# Redesigning a minibinder for a Mos1 transposase HTH domain-containing protein

The target was the Mos1 transposase HTH domain-containing protein from Rhynchophorus ferrugineus.

Target sequence: MDKKEFRVLIKYCFLKGKNTVEAKTWLDAEFSDTAPRKSTIKDWYAKFRRDEMSTEDGERSGCPKEVAADDNI

Starting binder: DEEEEEKPPKKKKKRKRKLLIFIIKIRRILMDLMMMARRILKAGGGGPPAAARRMIKRIIDLLKEAKELIKRLKKQIAELEEEEEEEEEEQ

Predicted complex (target, then binder):
């Protein structure tokens, strides 16, 4: 399964409010042997949380003093 | 649709079925996402709820991604069908 296919499924679980354990359980039930690994789910959840923070983040939180305060890579 | 015997004539038929089933499951996710957005809009009647707007945007972005995924899966199915035709012509 393509990495981008996993992204759609995992983001759906994230938006539904599932934690990573609940997401893994649901994906195993729905997709069986094609379901992503729990570490993959955790990696995507971390990315999705960073994306949320980049839209509402404070200027200095985790930011270097040189300032790209609103943006993160 | 056949189900009892998975003959592996070229394993492409089995892969096509898996892709079709995946499309069906993605369409179910699309429908659920639309219902989630509807609930948020109904619940957030007054004021500009920033969190609700952010959630709606995330849902809409995911809907776009899911529709693109379906297009890619359909393209993979069409490519498998095209490969089957080419192999028959060469044989």

Every structure and binding outcome here came from computed models of the interface, not from measurement.

## L33->F/E65->F/L69->F

Our first design, L33->F/E65->F/L69->F, had much lower predicted affinity than the start. Originally, binder L33 lay against target Y12, binder E65 paired with target R7, and binder L69 touched target E5 and V8. With three phenylalanines, the binder could not be placed reliably. Added bulk or the missing charge may have been responsible, and the start remained our working design.

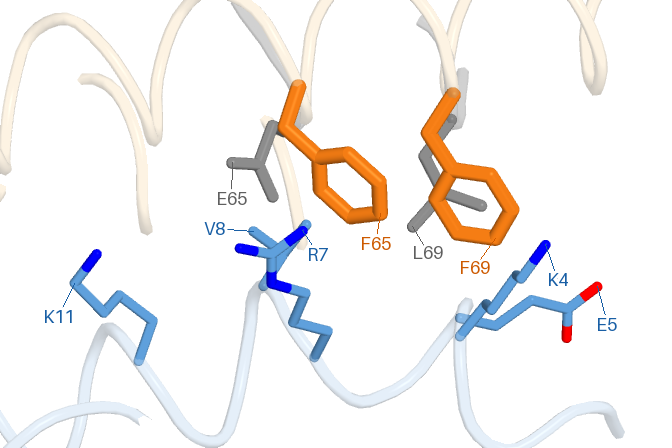
E65->F/L69->F near target E5, R7 and V8, with old side chains gray, new ones orange and target residues blue. Here and below, any dashes link polar atoms that lie close in one sampled model; the text counts only contacts that most of the models share.

## L33->R/L69->I/Q76->R

With L33->R/L69->I/Q76->R, predicted affinity was lower. Binder I69 met target K4 and E5, and binder R76 gained salt bridges to target D2 and E5. But binder R33, still against target Y12, brought positive charge near target K16. The pose shifted, and that lysine lost its salt bridge to binder D32, suggesting that repulsion played a part.

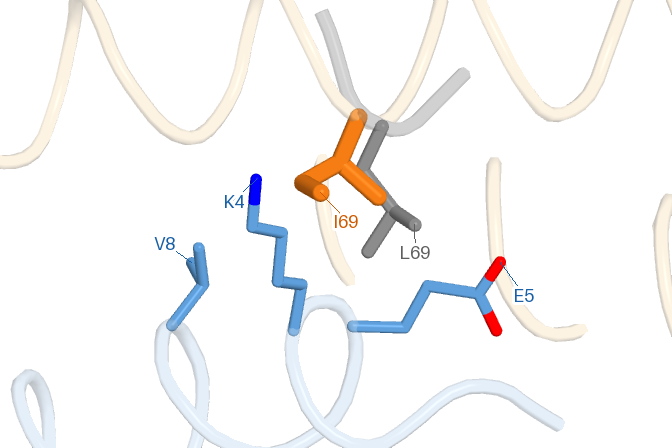
L69->I beside target K4, E5 and V8.

## K16->R/F22->L/R58->Q

The binder substitutions K16->R/F22->L/R58->Q left predicted affinity about the same. Binder R16 made no lasting contact, while L22 kept target M1 and F31 but let go of E5 and L9. Binder Q58 exchanged a salt bridge to target E52 for a hydrogen bond to target K11, perhaps an even trade. We kept the starting sequence.

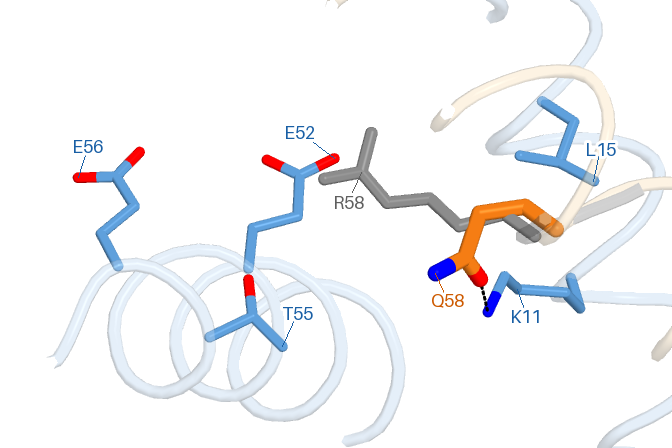
R58->Q among target K11, L15 and E52.

## I26->F/E65->D

I26->F/E65->D made little difference to predicted affinity. Where binder I26 had only grazed target L9, the ring reached E5, V8 and L9. Meanwhile, the shorter acid at binder position 65 lost the salt bridge to target R7. Gain and loss may have cancelled, and neither substitution was kept.

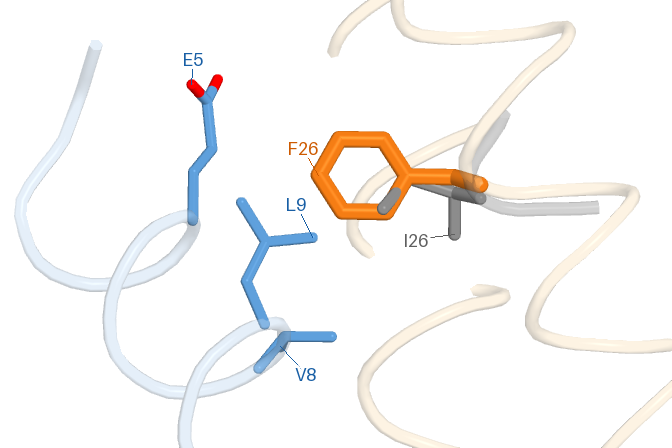
I26->F next to target E5, V8 and L9.

## I29->T/L62->F/L69->Y

Next came I29->T/L62->F/L69->Y, and predicted affinity held level. Binder T29 still touched target Y12 and W26, and binder F62 occupied the leucine's patch of target V8, K11, Y12 and L15. Binder Y69 added a hydrogen bond to the target backbone at E5, while binder K25 lost one at target E30. The working design stayed put.

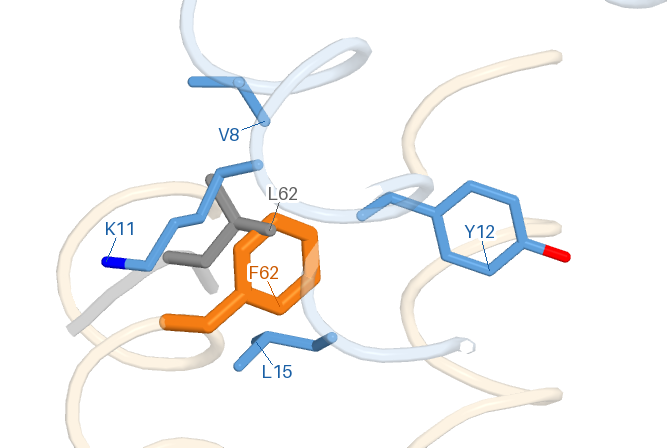
L62->F among target V8, K11, Y12 and L15.

## K25->V/R58->D/L62->A

For K25->V/R58->D/L62->A, predicted affinity was again similar, so nothing was adopted. Binder A62 gave up most of the leucine's packing. Possibly in compensation, binder V25 nestled against target W26, E30 and F31, and binder D58 formed a salt bridge with target K11 in place of E52. Position 58 could thus find a partner with either charge.

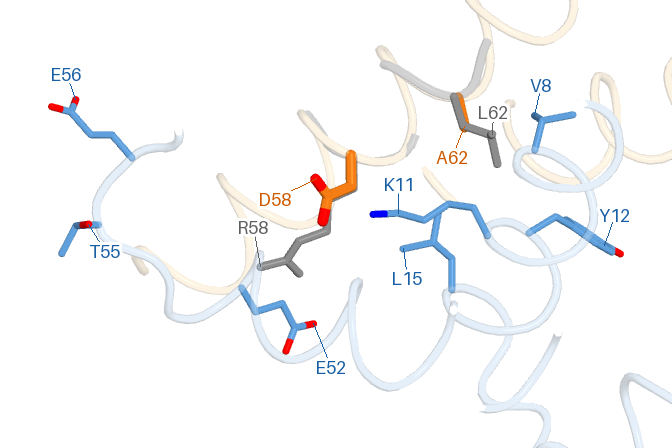
R58->D/L62->A near target V8, K11, L15 and E52.

## K18->F/I21->R/K25->V

With K18->F/I21->R/K25->V, predicted affinity was higher. Binder positions 18 and 21 had lacked stable partners; now F18 lay against target M1, F6, F31 and T34, and R21 against target F31. Binder V25 traded the lysine's backbone hydrogen bond for packing with target L9, W26, E30 and F31.

Better coverage of this aromatic patch was a plausible cause, although no substitution was tested alone. All three entered the working design.

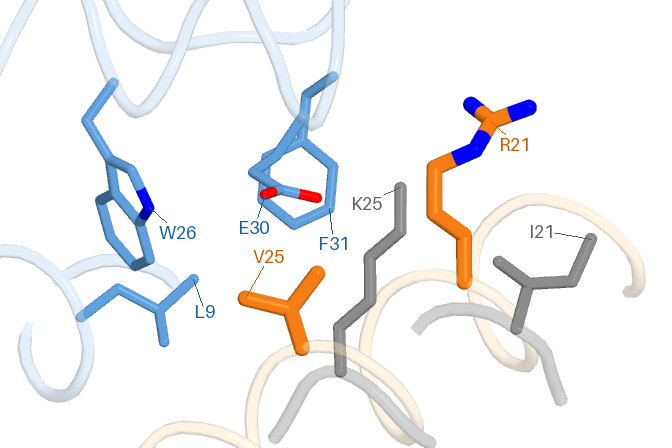
I21->R/K25->V beside target L9, W26, E30 and F31.

## I29->V/Q76->R

On this new background, I29->V/Q76->R gave comparable predicted affinity. Binder V29, one carbon smaller than isoleucine, retained target Y12 and W26 but no longer reached L9. Binder R76 found no lasting partner this time, so its earlier salt bridges may have depended on the shifted pose. We kept neither.

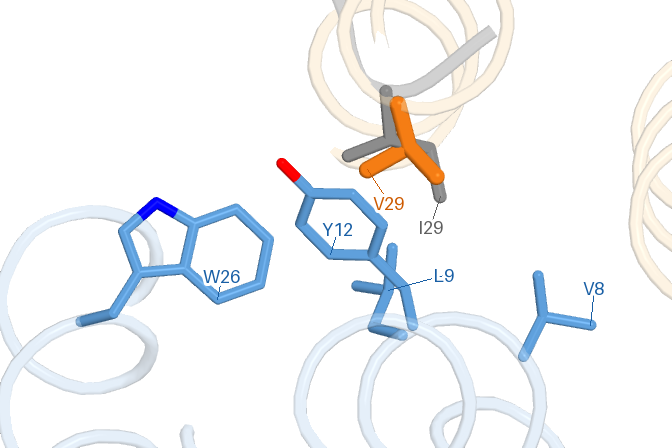
I29->V near target L9, Y12 and W26.

## R54->L/R58->I/L73->M

R54->L/R58->I/L73->M brought no clear change in predicted affinity and was set aside. Binder L54, I58 and M73 rested against target T55, L15 and E5, respectively, and the salt bridge to target E52 disappeared. Either that bridge contributed little or the new packing made up for it.

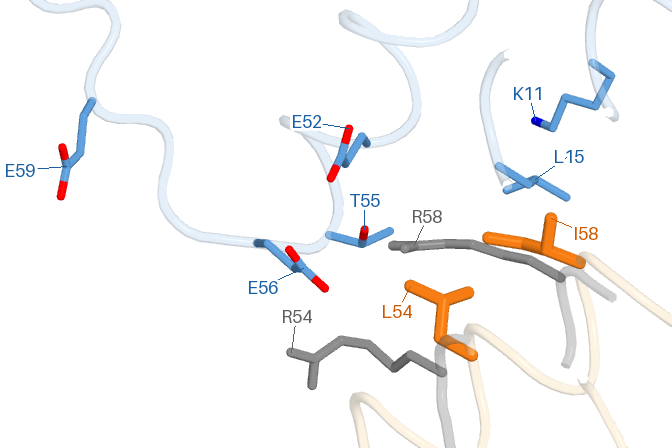
R54->L/R58->I near target L15, E52, T55 and E56.

## E5->L/F22->L

The binder pair E5->L/F22->L raised predicted affinity and joined the working design. The contacts did not explain why. Binder position 5 had no stable partner before or after, and L22 kept target E5 and F31 while losing F6 and L9. F22->L had also appeared in an earlier neutral design, so we could not credit it alone.

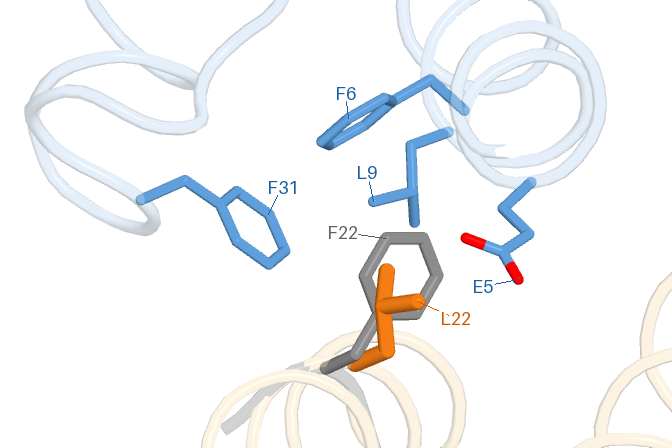
F22->L among target E5, F6, L9 and F31.

## E2->R/E83->K

After E2->R/E83->K, predicted affinity stayed roughly where it was. Both binder substitutions reversed a charge, but neither position engaged the target in either form, which was consistent with the outcome. They were not carried forward.

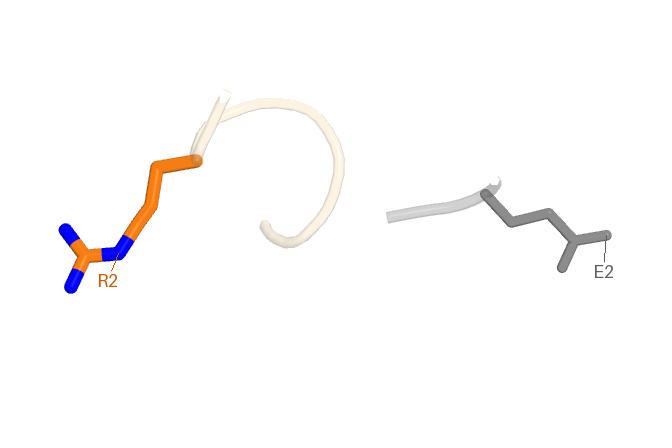
E2->R, with the old binder overlaid on the new pose and no target residue close enough to draw.

## E3->A/P8->R/E84->I

E3->A/P8->R/E84->I gave higher predicted affinity and became part of the working design. None of these binder positions held a target contact before or after. Elsewhere, binder I26 settled against target L9 and binder L22 left target E5, small changes that offered no clear explanation.

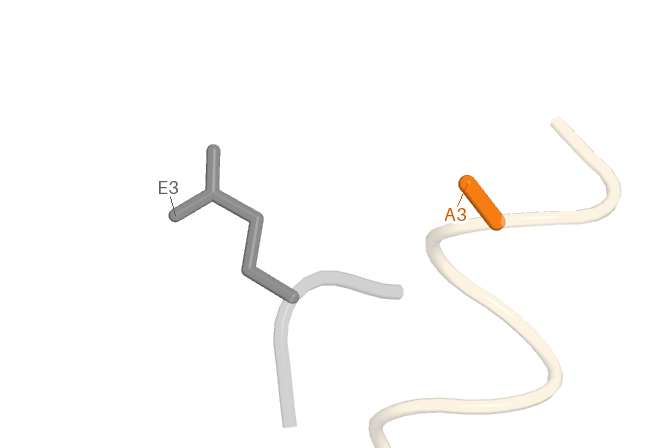
E3->A, with the old binder superimposed on the new pose and no target residue within drawing range.

## K12->L/M55->Y

With K12->L/M55->Y, predicted affinity was essentially unchanged. Binder L12 found no partner. Binder M55 had only brushed target L15, whereas tyrosine hydrogen-bonded to its backbone and leaned against both it and target V67. Despite those added contacts, the working design was not replaced.

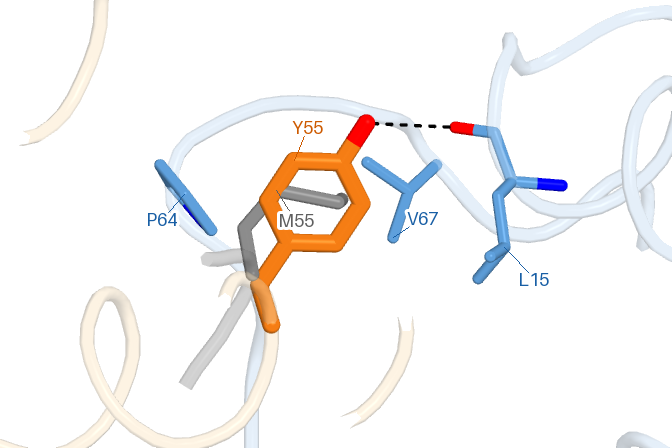
M55->Y beside target L15, P64 and V67.

## K14->R/M55->Y

K14->R/M55->Y also left predicted affinity level and was dropped. Binder R14 did not engage the target, while Y55 repeated its packing and hydrogen bond with target L15. Together, the two designs suggested that this bond added little, perhaps because it merely replaced bonds to water.

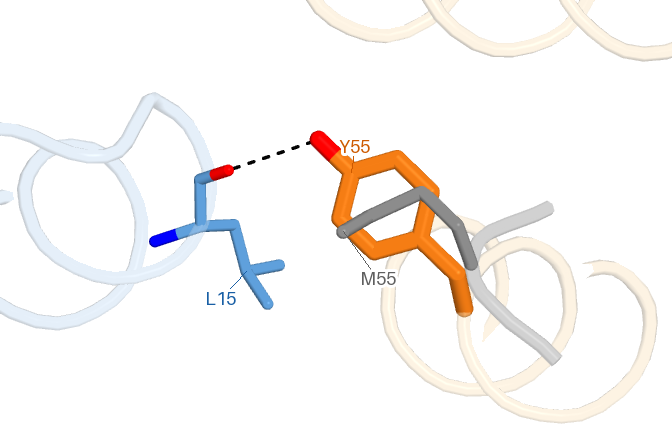
M55->Y next to target L15.

## F18->Y/L69->A

For F18->Y/L69->A, predicted affinity came out lower. Binder Y18 retained target F6 and T34 but lost F31, and the small A69 scarcely reached target V8. A salt bridge from binder R15 to target E5 also disappeared. A hydroxyl may have suited the aromatic patch poorly, or the missing leucine may have mattered; this design could not separate the two.

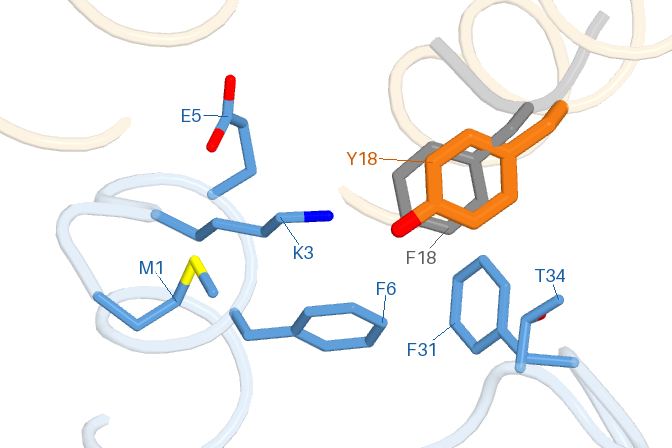
F18->Y near target E5, F6, F31 and T34.

## I26->L/R58->Q/A66->S

I26->L/R58->Q/A66->S roughly matched the working design in predicted affinity, without displacing it. Binder L26 touched target V8 as well as L9, and binder Q58 again swapped target E52 for a hydrogen bond to K11. Binder S66, small like alanine, only skimmed target V8.

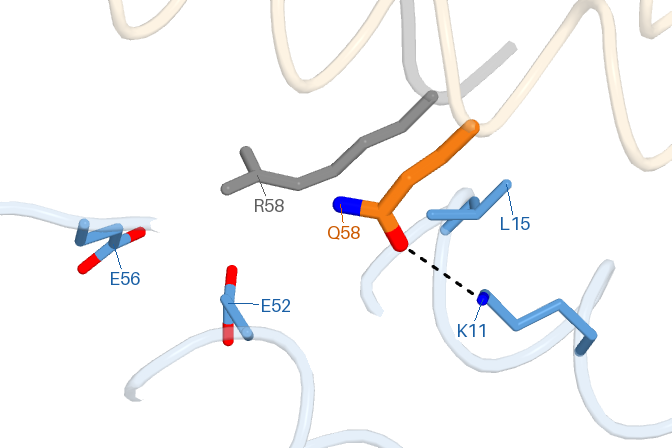
R58->Q near target K11, L15, E52 and E56.

## F18->L/I29->V/M36->Q

F18->L/I29->V/M36->Q had no clear effect on predicted affinity and was not retained. Binder V29 preserved the isoleucine's contacts, and Q36 replaced packing against target K16 with a hydrogen bond. Binder L18 lost target F6 and T34 but held F31. That was the reverse of tyrosine's pattern, hinting that F31 was the more important partner.

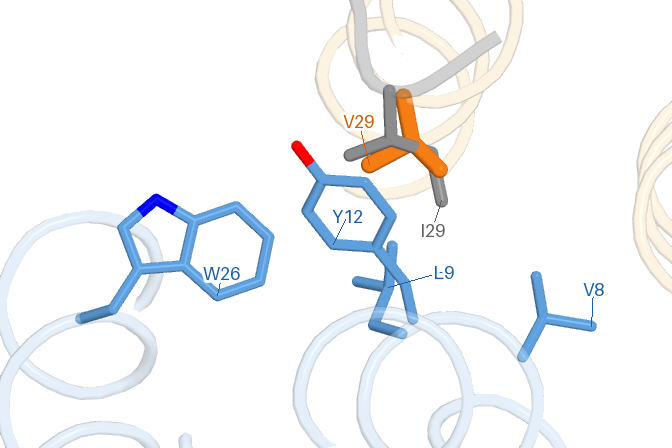
I29->V among target V8, L9, Y12 and W26.

## R15->I/L19->I/A66->K

With R15->I/L19->I/A66->K, predicted affinity fell sharply. Binder I15 lost the arginine's salt bridge to target E5, and I19 lost a faint touch on the same residue. Binder K66 brought a long, charged side chain against nonpolar target V8. Either the broken bridge or that mismatch could have been costly.

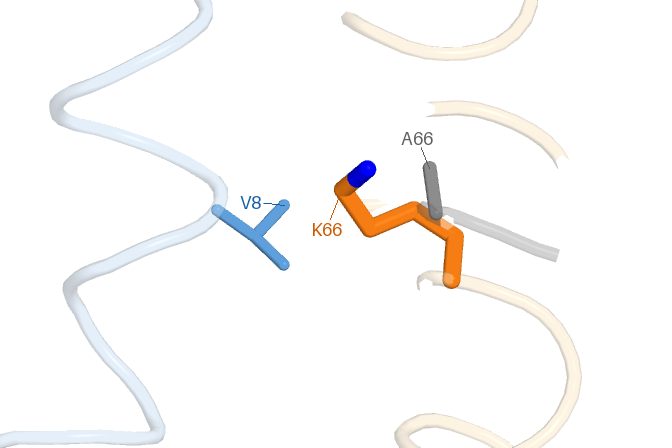
A66->K beside target V8.

## R28->Y/E65->R/A66->F

R28->Y/E65->R/A66->F produced much lower predicted affinity. Binder Y28 gave up the salt bridge to target E30, while binder R65 replaced an attraction to target R7 with like charge near R7 and K11. Binder F66 reached target V8, L9 and Y12, but binder V25, I26 and I29 all lost hold of L9. Both unfavorable charge and crowding were plausible causes.

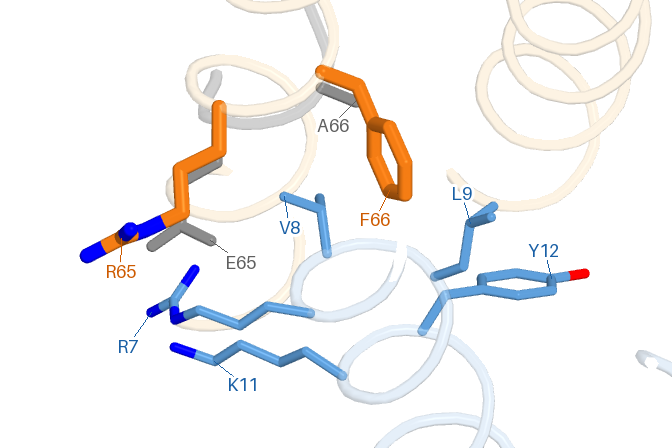
E65->R/A66->F near target R7, V8, L9, K11 and Y12.

## E3->A/E5->L/P8->R/K18->F/I21->R/F22->L/K25->V/E84->I

These eight substitutions made up the best design, which had a confidently modelled interface and much higher predicted affinity than the start.

Final binder: DEAELEKRPKKKKKRKRFLLRLIIVIRRILMDLMMMARRILKAGGGGPPAAARRMIKRIIDLLKEAKELIKRLKKQIAELEEEIEEEEEEQ

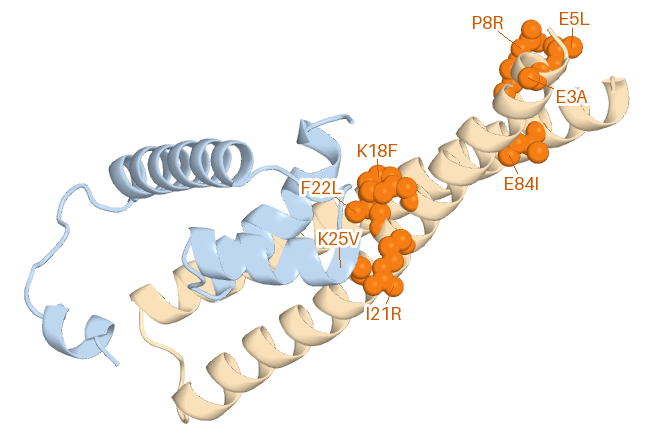
The whole final complex, with the target pale blue, the binder pale orange and side chains that differ from the start as orange spheres.

So what did this target want? The predictions favored a nonpolar face on the binder's first helix, where F18, L22, V25, I26, I29 and L33 covered target F6, L9, Y12, W26 and F31. On the second helix, binder L62 and L69 covered the area around target V8. Size was partly negotiable: designs with leucine at 18, valine or threonine at 29, or alanine or phenylalanine at 62 held level.

Around that core, the models favored complementary charges: binder R15 with target E5, binder R21 and R28 with target E30, binder D32 with target K16, and binder E65 with target R7. Binder position 58 accepted charged, polar and nonpolar side chains.

The things to avoid, each seen only alongside other substitutions, were positive charge at binder positions 33 or 65, phenylalanines at 33, 65 and 69 together, large residues at 66, tyrosine at 18 with alanine at 69, and loss of the arginines at 15 or 28. Overall, the predictions favored covering the aromatic patch around target F31 while keeping the surrounding charges matched.